# Nanobody mutations against an anti-sigma factor antagonist

The target is an anti-sigma factor antagonist from unclassified Candidatus Omnitrophota.

Target sequence: MKAREGKVNIKIEKINDNVIVKLEGELNMNYSNMLRETFKKILKDGNIKVLIDFEKVGFIDSSGIATLLEMFQNLEKVGGRMRLCHVNKRNIGVFEITKVHKLFGIFENREDALKGL

Starting nanobody, numbered sequentially along the chain: QVQLVESGGGSVQAGGSLRLSCAASGYTFEDQSMAWFRQAPGKGDERVAVILIEYGVTNYADSVKGRFTISQDNAKNTVYLQMNSLKPEDTALYYCASGDPFTLSDEYDNWGQGTQVTVSS

In silico complex, binder last:
Amino acid sequence: MKAREGKVNIKIEKINDNVIVKLEGELNMNYSNMLRETFKKILKDGNIKVLIDFEKVGFIDSSGIATLLEMFQNLEKVGGRMRLCHVNKRNIGVFEITKVHKLFGIFENREDALKGL
Amino acid sequence: QVQLVESGGGSVQAGGSLRLSCAASGYTFEDQSMAWFRQAPGKGDERVAVILIEYGVTNYADSVKGRFTISQDNAKNTVYLQMNSLKPEDTALYYCASGDPFTLSDEYDNWGQGTQVTVSS
């Protein structure tokens, strides 16, 4: 028996009206469910400006992309915004193949992603 | 099929308040996005407030932020628009809309017919 859920850490911080979600690990199907529940809590708390920080994300698959899309659509419907930062070259390819990179504002660093969020 | 009926409009002096109601009849209230729009004479439609019913999360147009509040009563399948500190520029036909939260922000499936709000100076 071992820690099957220890592969993803989700850390939340708030700067002004912006919620920053720092992801750590691999966003596969098991951890996408944890992220989805985190997003539901963020929405229920009334937050509509969200930055996802990928600095410590090694891998993301289609389930992770779908989870981001669900949150993006909820935020768009309410007039909020979701931005991403620190998406490495390996993971940017997954976004490009699925064409979702055109939907997300993807920034190299946190500071640029927060400007005008 | 959802039907939306607005009520609560009327005439009020500047600085006054009104509360609009939008009663929905139909099955899918809990997973809807609900919004209030207004159309002033000679102007296009403006979405003044929006709520995602499942989450209760809201947003507002800058023109009404701090003065208007959207809220919900799920037991009555109703959303409200509390309008405070009303200005003559708030004069408009106010109507509600509902739609799937996964569609574009200005695409709604159901629209009410509206209730007139007139703010005199």
């Amino acid at each position: 028996m071992k820690a099957r859920e220890g592969k993803v850490n989700i850390k939340i911080e708030k700067i002004n009206d912006n919620v920053i979600v720092k992801l750590e690990g691999e966003l596969n199907m098991n951890y996408s469910n944890m992220l989805r529940e985190t997003f539901k809590k963020i929405l229920k708390d009334g937050n509509i400006k969200v930055l996802i920080d990928f600095e410590k994300v090694g891998f993301i698959d289609s389930s992770g992309i779908a989870t981001l899309l669900e949150m993006f659509q909820n935020l768009e419907k309410v007039g909020g915004r979701m931005r991403l930062c620190h998406v490495n070259k390996r993971n940017i390819g997954v976004f490009e193949i699925t064409k979702v990179h055109k939907l997300f504002g993807i920034f190299e660093n946190r500071e640029d992603a927060l400007k005008g969020l | 099929q959802v039907q939306l009926v607005e009520s609560g409009g009327g005439s009020v002096q500047a600085g006054g308040s009104l509360r609009l109601s939008c009663a929905a009849s139909g099955y899918t209230f809990e997973d809807q996005s609900m919004a209030w729009f207004r159309q002033a004479p000679g102007k296009g439609d403006e979405r003044v407030a929006v709520i995602l019913i499942e989450y209760g999360v809201t947003n507002y147009a800058d023109s009404v932020k701090g003065r208007f509040t959207i809220s919900q009563d799920n037991a009555k399948n109703t959303v409200y628009l509390q309008m405070n500190s009303l200005k003559p520029e708030d004069t408009a036909l106010y109507y509600c809309a509902s739609g799937d939260p996964f569609t574009l922000s200005d695409e709604y499936d159901n629209w009410g017919q509206g209730t007139q709000v007139t703010v005199s100076s």

All structures and binding effects here come from computed models of the complex, not from measurements.

## 1. What does Thr58 to Ser do in CDR2?

The mutant is far superior by the score and becomes the parent sequence. Thr58 grazes target Ile48 and Val78, while serine, a methyl group smaller, grazes only Ile48. These faint contacts do not explain so large a gain.

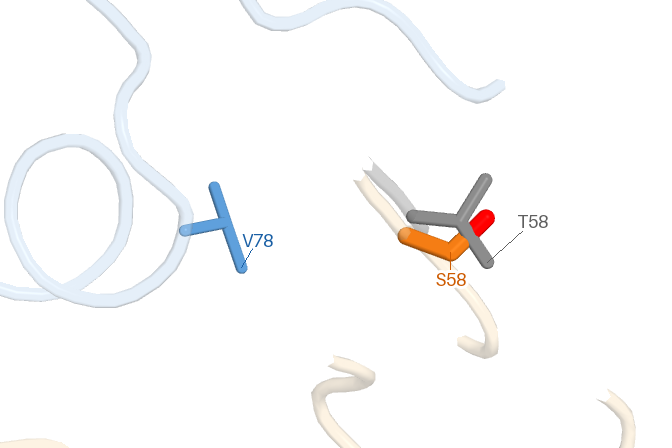
Thr58 to Ser near target Val78, with the old side chain gray, the new one orange and target residues blue. Only one of the repeated predictions is pictured each time, with dashes for its possible hydrogen bonds; some don't hold up in repeat predictions, and the text doesn't count them.

## 2. How does Tyr55 to Phe compare?

This CDR2 mutation is predicted to be neutral, and the parent sequence stays. Both rings lie against target Lys40, Leu43 and Lys44, where leucine and the lysine stems offer nonpolar surface. The tyrosine hydroxyl appears dispensable.

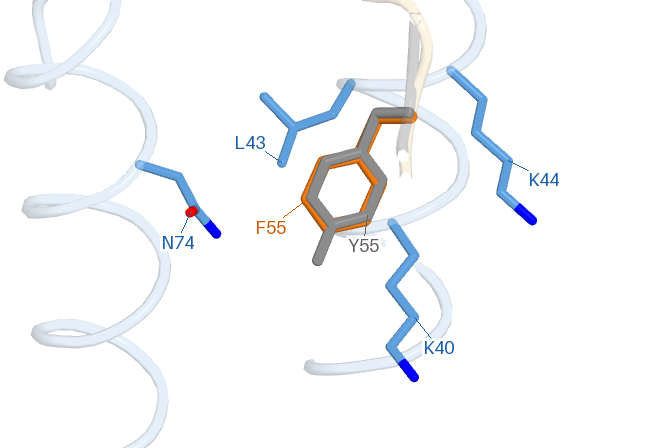
Tyr55 to Phe with target Lys40, Leu43, Lys44 and Asn74.

## 3. What follows from Ser105 to Tyr in CDR3?

It is expected to hurt and is dropped. Serine brushes target Glu76 and Lys77, but tyrosine finds no lasting contact. Binder Ser33 also leaves target Lys77, and binder Phe102 leaves target Glu70 and Gln73, suggesting that the bulky ring unsettles the loop.

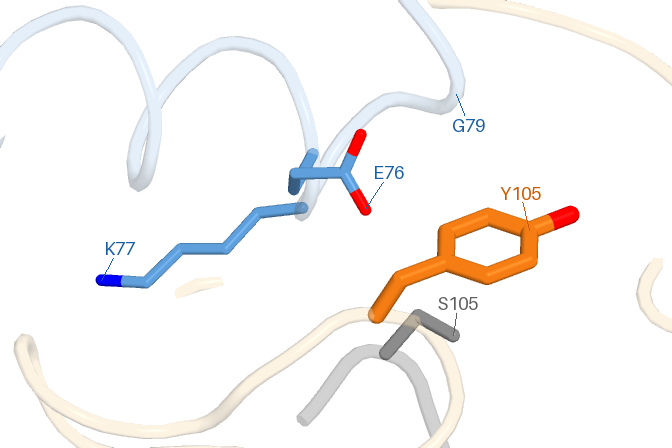
Ser105 to Tyr with target Glu76, Lys77 and Gly79.

## 4. How do Val57 to Trp and Phe102 to Asn fare together?

The mutant underperforms badly in silico and is discarded. In the parent sequence, CDR2 Val57 rests on target Leu43 and Gly46, and CDR3 Phe102 on target Glu70 and Gln73. The mutant cannot be placed reliably. Tryptophan may crowd its site, but this pair cannot separate the effects.

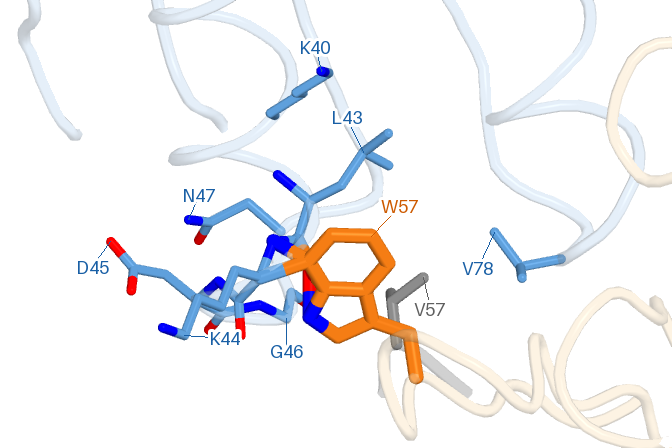
Val57 to Trp with target Lys40, Leu43, Lys44, Gly46 and Val78.

## 5. What about Tyr108 to Leu in CDR3?

The mutation is predicted to impair binding, so tyrosine stays. Its ring lies against target Lys77, a contact leucine fails to hold. The binder also loses the hydrogen bond from framework Arg47 to that lysine's backbone, along with Asn59 packing on target Val78 and Phe102 on target Glu70.

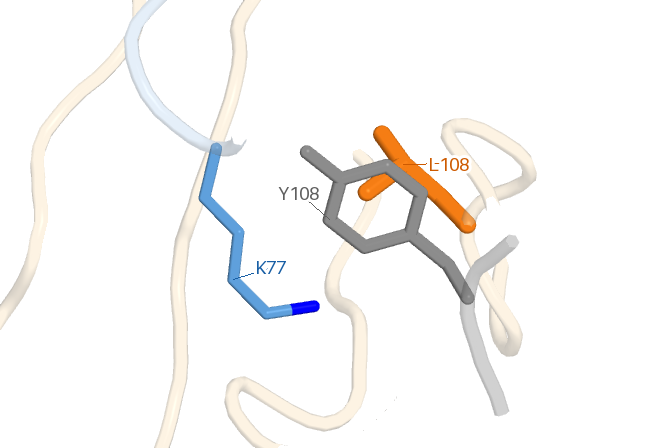
Tyr108 to Leu beside target Lys77.

## 6. How does position 105 respond to Ser105 to Thr?

This mutant is inferior by the score and is set aside. Threonine turns serine's light touch on target Glu76 and Lys77 into a hydrogen bond with the Glu76 backbone. The contacts leave the decline unexplained, and show that an added bond need not help.

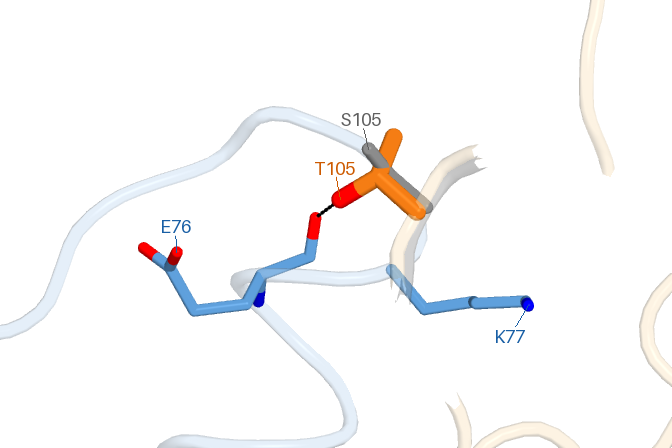
Ser105 to Thr with target Glu76 and Lys77.

## 7. What comes of Val50 to Ile with Thr103 to Ser?

The pair is predicted to be strongly deleterious and is not kept. CDR2 Val50 makes a nonpolar contact with target Val78, and CDR3 Thr103 hydrogen-bonds to target Lys77. Both mutations are conservative, yet no convincing complex emerges. Either could be responsible.

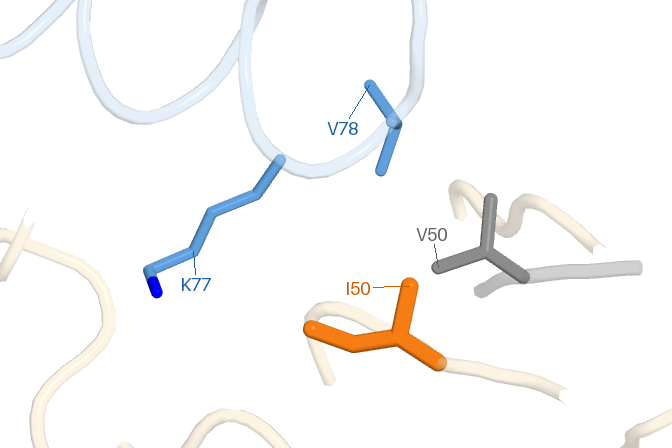
Val50 to Ile with target Lys77 and Val78.

## 8. What is the effect of Asp100 to Glu in CDR3?

It underperforms in silico, and the parent sequence stands. Both residues carry a negative charge and hydrogen-bond through their backbone to target Lys77. That unchanged contact offers no explanation.

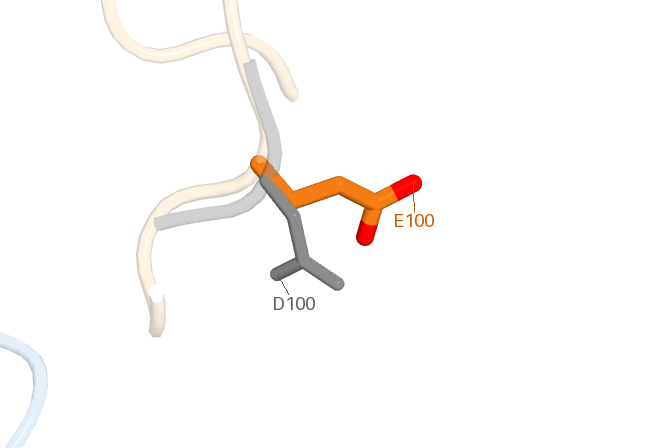
Asp100 to Glu, with no target residue close enough to draw.

## 9. Where does Tyr108 to Gly leave the design?

It is expected to hurt and is left behind. Glycine has no side chain to replace the ring against target Lys77. Binder Pro101 gains contact with that lysine, but Arg47 loses its bond to it, while binder Leu52 leaves target Val78 and binder Phe102 leaves target Glu70. The ring may steady the wider interface.

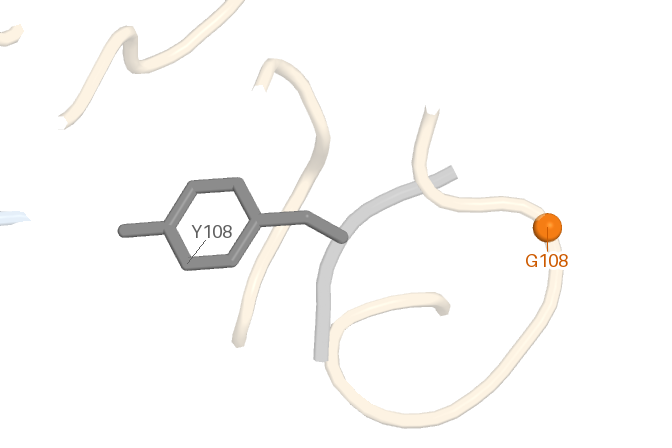
Tyr108 to Gly, with the old binder laid onto the new pose and no target residue close enough to draw.

## 10. How do Ser58 to Asp and Asp100 to Tyr compare?

The mutant is about level by the score and is not adopted. Position 58 gives up its faint contact with target Ile48, and position 100 trades its backbone bond to target Lys77 for a glancing touch. Neither contact seems essential, though opposing effects could cancel.

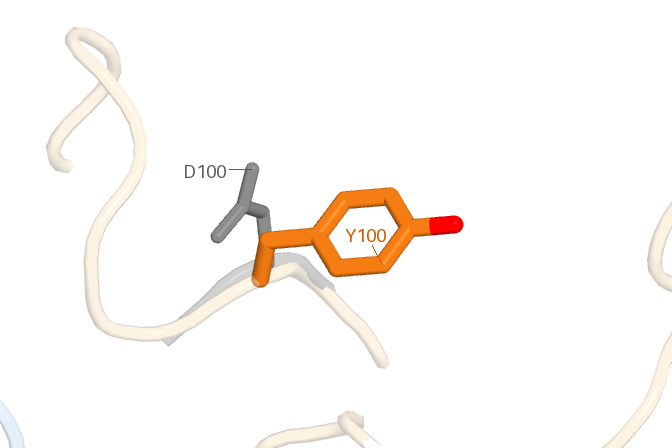
Asp100 to Tyr, with no target residue close enough to draw.

## 11. What happens with Tyr55 to Met?

This mutation is predicted to impair binding severely and is rejected. The ring against target Lys40, Leu43 and Lys44 becomes a flexible chain, and the binder's placement turns uncertain. Since phenylalanine is tolerated, this patch probably needs a flat aromatic face more than hydrophobicity alone.

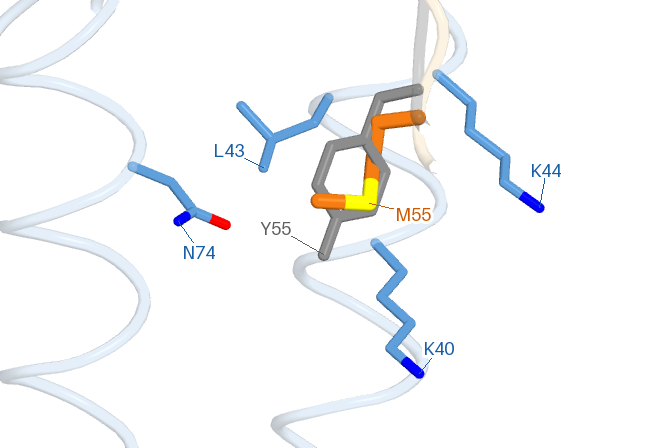
Tyr55 to Met with target Lys40, Leu43, Lys44 and Asn74.

## 12. What does Ser33 to Ala do in CDR1?

The mutation is predicted to be beneficial and joins the parent sequence. Both residues sit against target Lys77. A plain methyl group may suit the lysine's hydrocarbon stem better than a hydroxyl does.

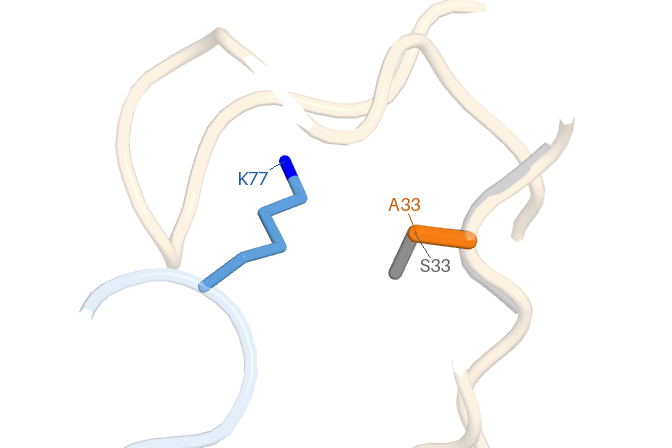
Ser33 to Ala beside target Lys77.

## 13. How does Phe102 to Asn fare alone?

It is predicted to be neutral, so the parent sequence is unchanged. Phenylalanine presses against target Glu70 and Gln73, whereas asparagine only skims them and Asn74. The ring seems to add little on this polar surface. That casts suspicion on Val57 to Trp in mutant 4, although the parent sequence differed then.

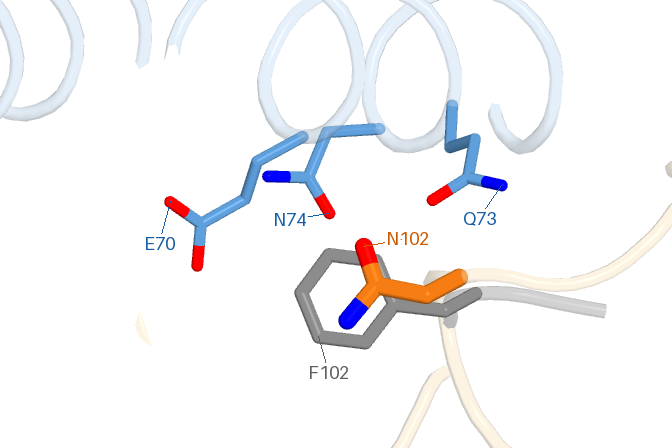
Phe102 to Asn with target Glu70, Gln73 and Asn74.

## 14. And Ala33 to Gln?

The mutant is far inferior by the score, and alanine stays. Alanine fits against target Lys77, but glutamine yields no dependable model of the complex. Space here probably allows only a small side chain.

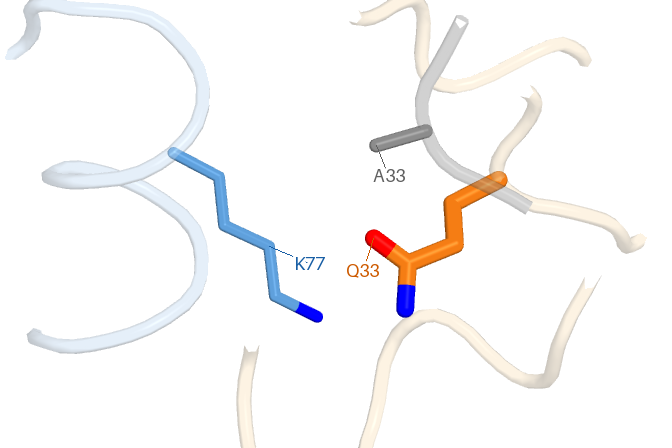
Ala33 to Gln beside target Lys77.

## 15. What results from Leu52 to Val in CDR2?

It is expected to hurt greatly and is discarded. Leucine contacts target Asn74, Lys77 and Val78, and with valine the binder has no well-defined placement. The shorter side chain likely cannot fill the space against this helix.

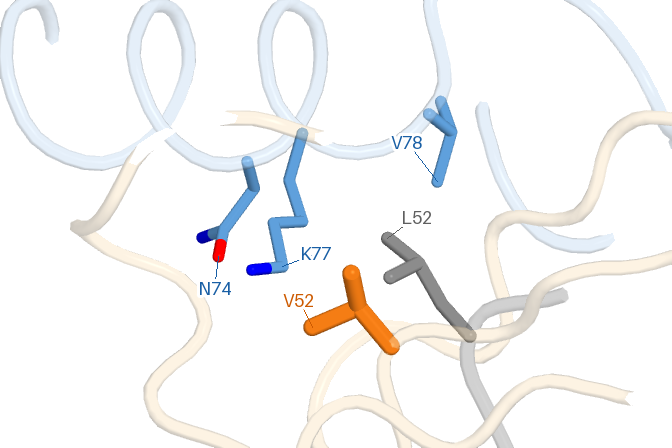
Leu52 to Val with target Asn74, Lys77 and Val78.

## 16. How does Tyr108 to Glu perform?

It underperforms by a wide margin in silico and is dropped. Despite its opposite charge, glutamate makes no stable contact with target Lys77. Binder Thr103 also loses its bond to that lysine, and binder Phe102 leaves target Glu70 and Gln73. As with leucine and glycine, removing the ring seems to disturb its surroundings.

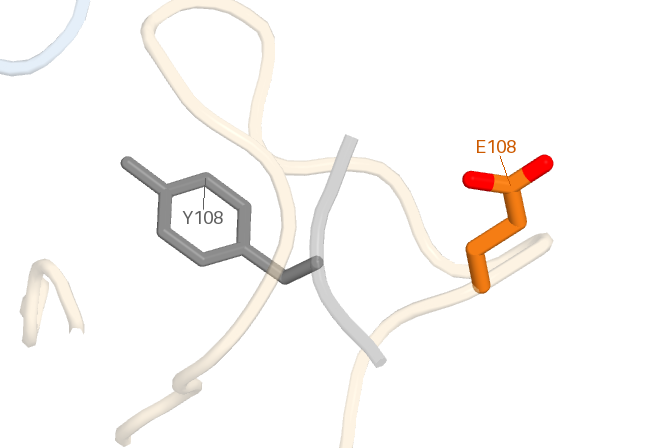
Tyr108 to Glu, with the old binder laid onto the new pose and no target residue close enough to draw.

## 17. What do Tyr55 to Asp and Asn59 to Arg do together?

They are predicted to be highly deleterious, and neither is kept. Tyr55 covers target Lys40, Leu43 and Lys44, while CDR2 Asn59 nestles against target Ile48 and Val78 and hydrogen-bonds to the Val78 backbone. The mutant has no credible docked arrangement. Losing the ring could suffice, as methionine suggests, so arginine's share is unknown.

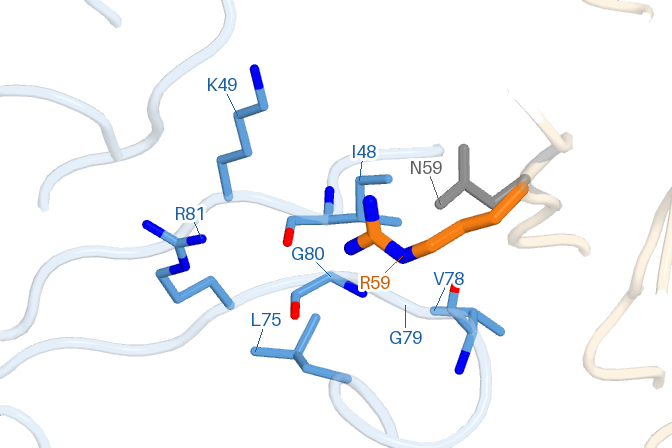
Asn59 to Arg laid onto the earlier design's pose, with target Ile48, Val78 and their neighbors.

## 18. What about Pro101 to Ile with Phe102 to Asn?

This CDR3 mutant outperforms in silico and becomes the parent sequence. Proline only grazes target Gln73, Asn74 and Lys77, whereas isoleucine, which has the backbone NH that proline lacks, makes a backbone hydrogen bond to Asn74. Asn102 again loosens contact with target Glu70 and Gln73, and binder Asp100 and Tyr108 release target Lys77. Because Asn102 alone is neutral, the gain probably comes from Ile101 or from the combination.

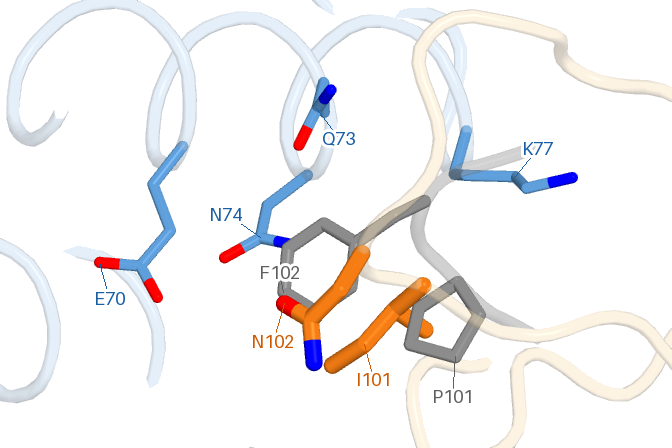
Pro101 to Ile and Phe102 to Asn with target Glu70, Gln73, Asn74 and Lys77.

## 19. How do Ile101 to Thr and Glu107 to Asp compare?

The score is essentially unchanged, and the parent sequence stays. Threonine loses the bond to target Asn74, only brushing it, Gln73 and Lys77. CDR3 Asp107 keeps glutamate's backbone bond to target Lys77, and binder Tyr108 returns to that lysine. The Asn74 bond may be dispensable, or its loss offset.

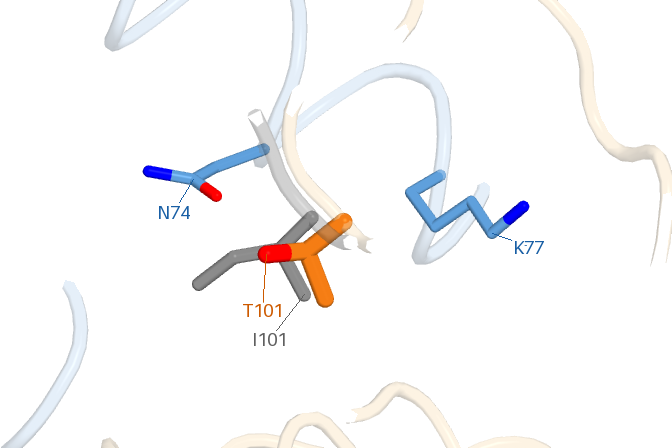
Ile101 to Thr with target Asn74 and Lys77.

## What the target wants

The best design is mutant 18, carrying Ser33 to Ala, Thr58 to Ser, Pro101 to Ile and Phe102 to Asn. It is far superior to the start by the score, with a moderately confident predicted interface.

Final sequence: QVQLVESGGGSVQAGGSLRLSCAASGYTFEDQAMAWFRQAPGKGDERVAVILIEYGVSNYADSVKGRFTISQDNAKNTVYLQMNSLKPEDTALYYCASGDINTLSDEYDNWGQGTQVTVSS

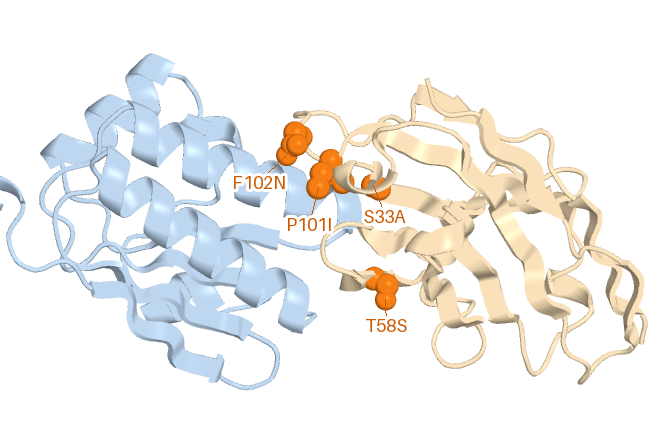
The final complex, with the target pale blue, the binder pale orange and the changed side chains as orange spheres.

The predictions favor surrounding target Lys77 with a small side chain at binder position 33, the Arg47 hydrogen bond, and backbone bonds from binder Ser105 and Glu107. On the same helix, binder Val50 and Leu52 cover target Val78, and binder Leu104 meets target Leu69 and Gln73. Binder Asn59 bonds to the target Val78 backbone. The target patch around Leu43 favors an aromatic ring at binder position 55, with Val57 alongside.

Within the binder, the models prefer serine to threonine at 58 and 105, and favor Ile101 paired with Asn102. They argue against enlarging 33 or 105, shortening Leu52, and removing the rings at 55 or 108, although Tyr108 no longer packs against the target in the final model. Binder Asp106 remains close to the like-charged target Glu76, a possible repulsion that no mutant tests.